# An antibody Fv against the Erysipelothrix exodeoxyribonuclease 7 small subunit

The target was the exodeoxyribonuclease 7 small subunit from Erysipelothrix: MTKTFNFEESMARLAEIADLLEKDTLPLDDAIKLFEEGLELSKKCQLKLDEYENKVKDLVVKHQNDNNDSTN

The starting Fv, numbered sequentially along each chain, was: VH: QVQLQQSGPDVVRPGVSVKISCKGSGYDIDDSQNHWVKQSHAKSLEWIGVIYPSNGGTKYNQKFKGKAAITVDKSSSTAYLELARLTSEDSAIYYCASFLYYPSKIYWGQGTSVTVSS VL: DIVLTQSPATLSVTPGDSVSLSCRASQTVRRNLHWYQQKSHESPRLLIKYISTLESGIPSRFSGSGSGTDFTLSINSVETEDFGMYFCQQDKSDPVTFGAGTKLELK

All structures and outcomes described here came from computation, not from measurement.

## The CDR-H2 and CDR-L2 tyrosines

Our calculations indicated that the first candidate, heavy Y52N + light Y50M, was roughly neutral toward complex formation. Like the tyrosine, heavy Asn52 hydrogen-bonded to the backbone of target Thr25 and lay against target Pro27, so these contacts apparently needed no ring. Light Met50 gave up the tyrosine's contact with target Asp19. The starting design remained the parent sequence.

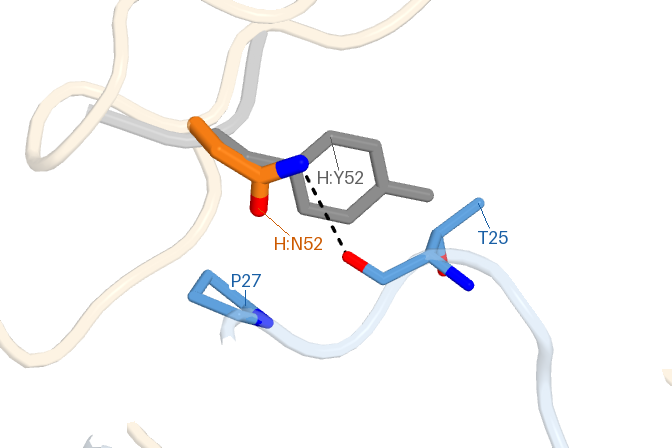
Heavy Y52N near target Thr25 and Pro27, with the old binder laid onto the new pose, the old side chain gray, the new one orange and target residues blue. Each close-up shows one of several predicted models, with close polar atoms joined by dashes; the discussion ignores those that don't recur across predictions.

## Along CDR-H3, with a CDR-H2 neighbor

With heavy I106W, the candidate ranked far above the parent sequence in predicted binding, and replaced it. Neither residue touched the target steadily, so direct contact did not explain the gain. Elsewhere, heavy Phe99 now reached target Lys23, and heavy Ser104 reached target Leu20. The larger side chain may have braced the loop in a more suitable shape.

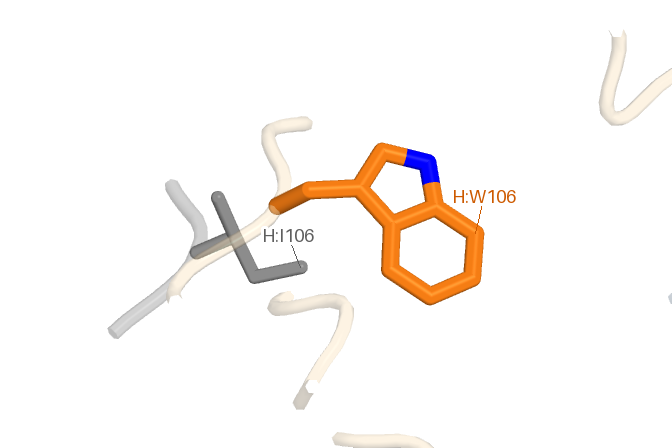
Heavy I106W, with no target residue close enough to draw.

With heavy F99R + Y102D in place, the candidate underperformed the parent sequence in the predictions. Heavy Arg99 stayed against target Leu20 and formed a salt bridge with target Glu16, but lost target Lys23. Heavy Asp102 lost the tyrosine's contact with target Arg13, despite their opposite charges. The pose shifted and heavy Ser104 lost its packing, so the new salt bridge seemed poor compensation for the altered fit.

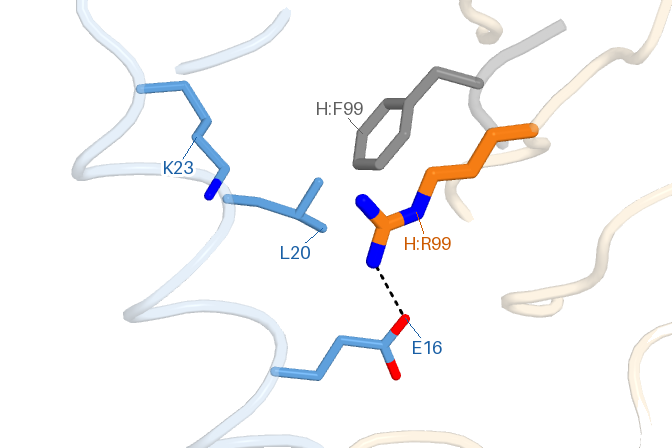
Heavy F99R with target Glu16, Leu20 and Lys23.

Heavy N55Y + Y101R was classified computationally as strongly affinity-reducing. Heavy Asn55, in CDR-H2, had only grazed target Pro27. Heavy Tyr101 had nestled among target Leu20, Leu26, Asp30 and Leu34, hydrogen-bonding to that aspartate and, through its own backbone, to target Arg13. The candidate could not be placed reliably, but a charged side chain would plausibly suit this leucine-rich patch poorly.

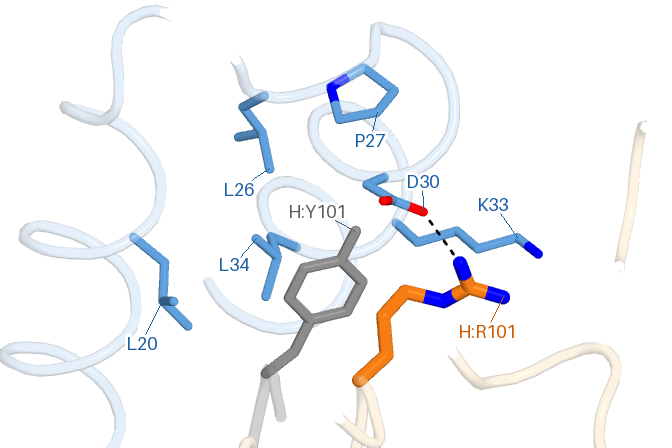
Heavy Y101R with target Leu20, Leu26, Asp30 and Leu34.

## CDR-L1 and the two CDR3 loops

Light R30K + R31S was expected to loosen the hold on the target. In CDR-L1, light Arg30 had formed a salt bridge with target Glu22, and light Arg31 with target Asp19. Neither replacement made a lasting contact. Serine lacks both reach and charge, while lysine's positive charge was not enough to preserve the pairing here.

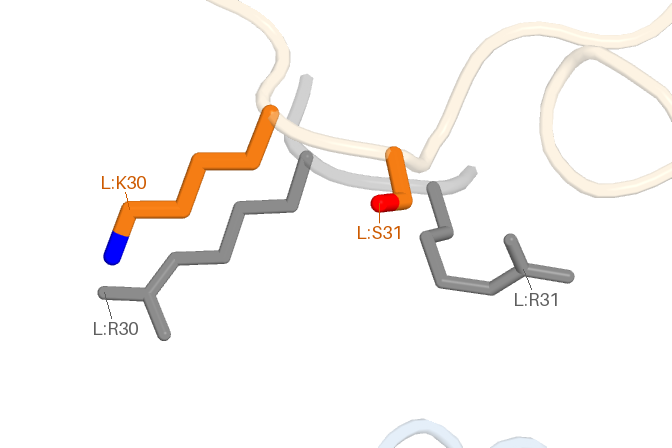
Light R30K + R31S, with the old binder laid onto the new pose.

With light R30S + S93V, the candidate ranked far below the parent sequence as a predicted binder. The salt bridge to target Glu22 disappeared again, and valine, having no hydroxyl, could not replace the hydrogen bond from light Ser93 in CDR-L3 to target Asp24. Depriving these carboxylates of polar partners was probably costly, although the two effects could not be separated.

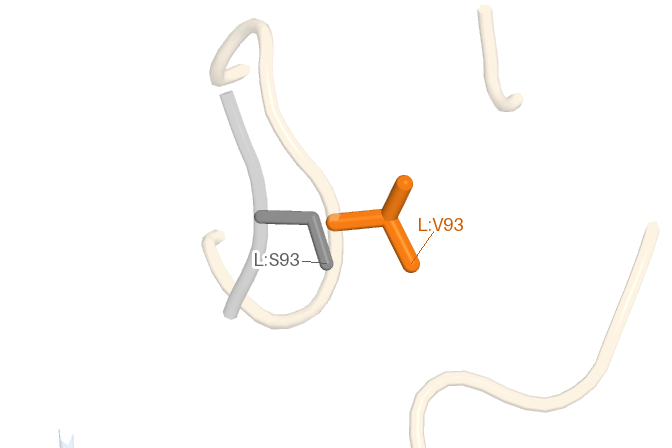
Light S93V, with the old binder superposed on the new pose.

Carrying heavy Y101G + light R30K, the candidate fell far short of the parent sequence in the calculations. No trustworthy complex emerged, leaving the fate of the light-chain bridge to target Glu22 unknown. Glycine removed the ring that had covered the target's leucines and may also have made CDR-H3 more flexible.

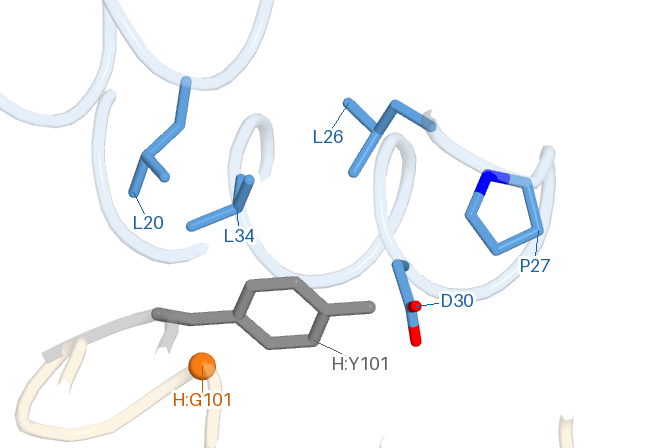
Heavy Y101G with target Leu20, Leu26, Pro27, Asp30 and Leu34.

The prediction classed light R31Y + D91E as affinity-reducing. Light Tyr31 exchanged the salt bridge with target Asp19 for a hydrogen bond to target Glu22. In CDR-L3, light Glu91 kept the aspartate's bridge to target Lys23, but its longer side chain brought negative charge near target Asp19. That residue thus lost a positive partner and gained an acidic neighbor, a likely source of the penalty.

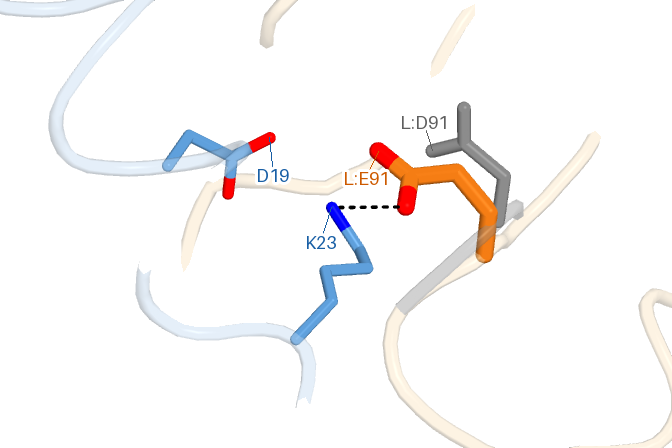
Light D91E near target Asp19 and Lys23, with the old binder laid onto the new pose.

## The target's leucine patch

With heavy N55D + Y101R present, the modelled hold on the target loosened greatly, and no dependable pose was found. Heavy position 55, originally at the fringe of target Pro27, had now given the same result as aspartate and as tyrosine. Suspicion therefore fell on the shared arginine replacing heavy Tyr101, though it was never tested alone.

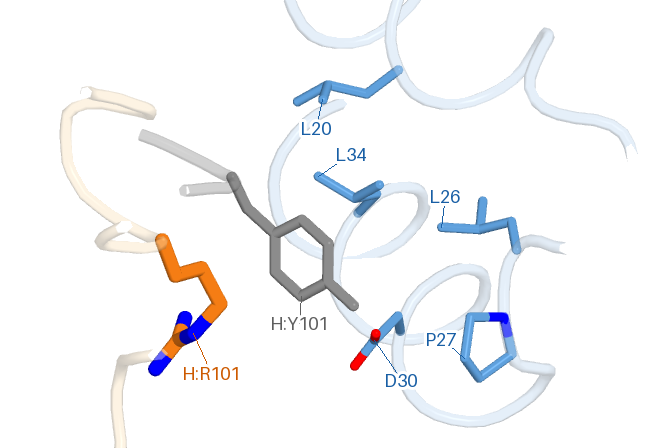
Heavy Y101R with target Leu20, Leu26, Pro27, Asp30 and Leu34.

Our calculations indicated that heavy Y101F + light S93P strongly disfavored complex formation. Phenylalanine kept the ring but lacked the hydroxyl suited to target Asp30. Proline removed the serine hydroxyl available to target Asp24 and would also constrain the CDR-L3 backbone. Either mutation could have been responsible, and the pose was too uncertain to distinguish them.

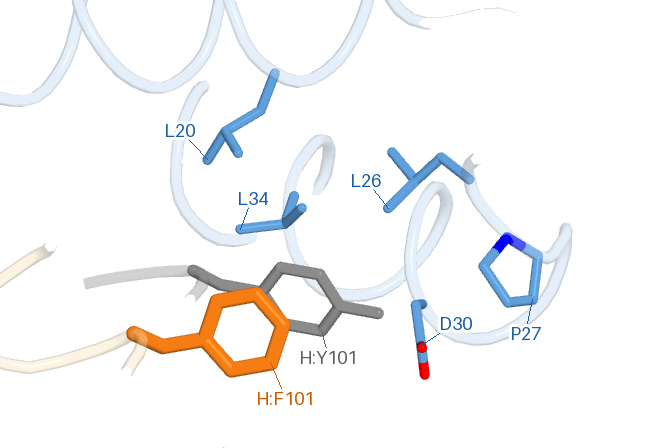
Heavy Y101F laid onto the earlier pose, with target Leu20, Leu26, Asp30 and Leu34.

## Around target Lys23, Thr25 and Arg13

With heavy F99L + light R30K, the candidate ranked above the parent sequence in predicted binding, and both mutations were carried forward alongside heavy I106W. Heavy Leu99 gave up target Leu20 but stayed against target Lys23, while light Lys30 only brushed target Glu22. Light Tyr50 gained packing and a hydrogen bond with target Lys23. The smaller leucine perhaps let that lysine settle between the chains, outweighing the lost salt bridge.

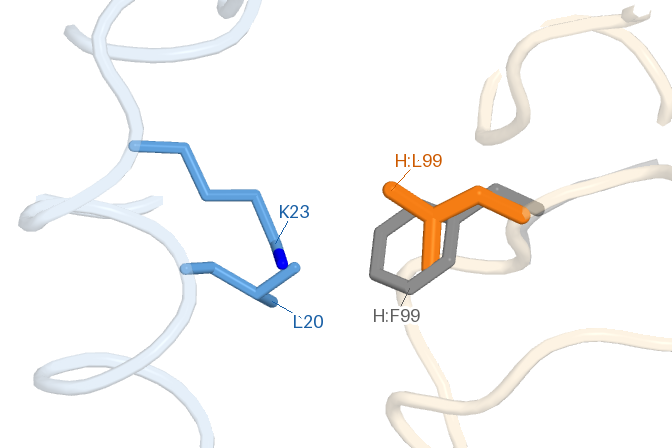
Heavy F99L with target Leu20 and Lys23.

With heavy Y102R + light D94L in place, the candidate was predicted to outperform the parent sequence, and succeeded it. Heavy Arg102 still lay against target Arg13, despite their like charges, and added a salt bridge to target Glu37. Light Leu94 kept the contact with target Thr25, whose methyl group may suit leucine better than aspartate. That threonine also gained a hydrogen bond from heavy Gln33 and packing from heavy Tyr52. Either site could have supplied the benefit.

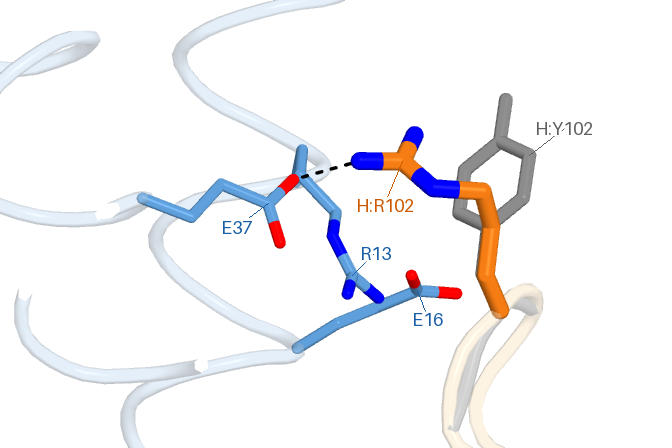
Heavy Y102R with target Arg13, Glu16 and Glu37.

Heavy L99I + Y101T was computed to be strongly affinity-reducing, and yielded no reliable placement. Isoleucine changed the branching of the side chain that had met target Lys23. Threonine offered a hydroxyl but was probably too short to cover the target's leucines and reach its Asp30, consistent with the other losses of heavy Tyr101.

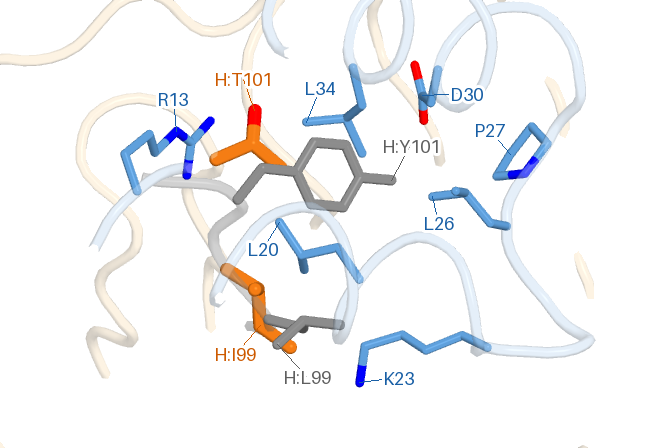
Heavy L99I + Y101T with target Arg13, Leu20, Lys23, Leu26, Asp30 and Leu34.

With heavy R102E alone, the hold on the target was expected to stay about the same, and the parent sequence kept its arginine. Heavy Glu102 still rested against target Arg13 and now formed a salt bridge with it, but sat near the like charge of target Glu37. Attraction and repulsion had swapped partners, which probably explained the even result.

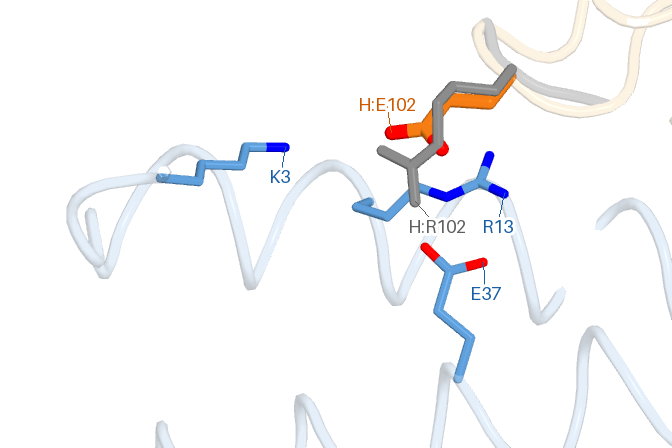
Heavy R102E with target Lys3, Arg13 and Glu37.

The calculations indicated that heavy Q33E + R102Y disfavored complex formation. In CDR-H1, heavy Glu33 lost the glutamine's hydrogen bond to target Thr25 and merely skimmed target Lys23 and Leu26. Heavy Tyr102 kept target Arg13 but lost the bridge to target Glu37, and heavy Tyr101 lost its hydrogen bond to target Asp30 and its contact with target Leu34. The cost could not be assigned to either mutation, and neither was kept.

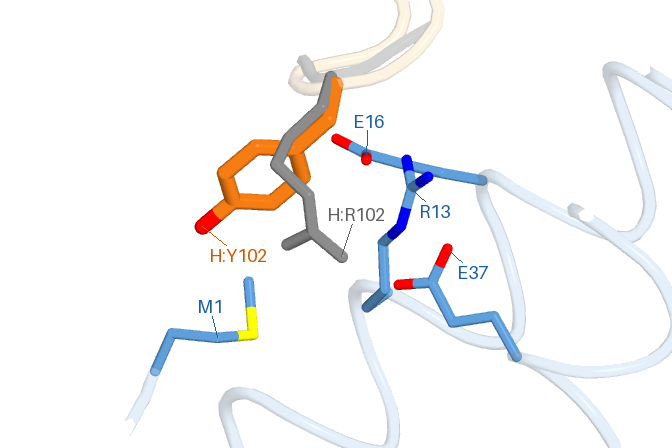
Heavy R102Y with target Arg13, Glu16 and Glu37.

## The interface as a whole

The best design carried heavy F99L + Y102R + I106W and light R30K + D94L. It ranked far above the start in predicted binding, with a confidently modelled interface.

Its sequence was: VH: QVQLQQSGPDVVRPGVSVKISCKGSGYDIDDSQNHWVKQSHAKSLEWIGVIYPSNGGTKYNQKFKGKAAITVDKSSSTAYLELARLTSEDSAIYYCASLLYRPSKWYWGQGTSVTVSS VL: DIVLTQSPATLSVTPGDSVSLSCRASQTVKRNLHWYQQKSHESPRLLIKYISTLESGIPSRFSGSGSGTDFTLSINSVETEDFGMYFCQQDKSLPVTFGAGTKLELK

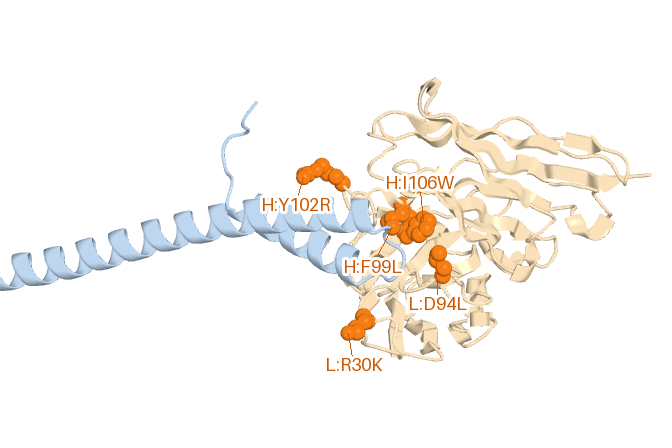
The whole final complex, with the target pale blue, the binder pale orange and side chains that differ from the start as orange spheres.

In CDR-H3, the predictions favored tyrosine at heavy 101, lying against target Leu20, Leu26 and Leu34 and hydrogen-bonding to target Asp30. Every candidate that replaced it fared far worse, although each carried a second mutation. Tryptophan at heavy 106 gave the only gain traceable to a single mutation, apparently indirectly. Heavy 102, between target Arg13 and Glu37, accepted a long side chain of either charge.

Around target Lys23, the favored arrangement combined heavy Leu99, light Tyr50 and the short acidic side chain of light Asp91. The target's neighboring acids were best met by positive or hydrogen-bonding groups: light Arg31 for target Asp19, and light Lys92 and Ser93 for target Asp24. The salt bridge to target Glu22 appeared dispensable. Target Thr25 was held by the neutral amide of heavy Gln33, together with heavy Tyr52 and light Leu94.

The predictions argued against disturbing heavy Tyr101, stripping polar partners from target Asp19 or Asp24, bringing extra negative charge toward target Asp19, and gaining a salt bridge at the expense of CDR-H3 packing.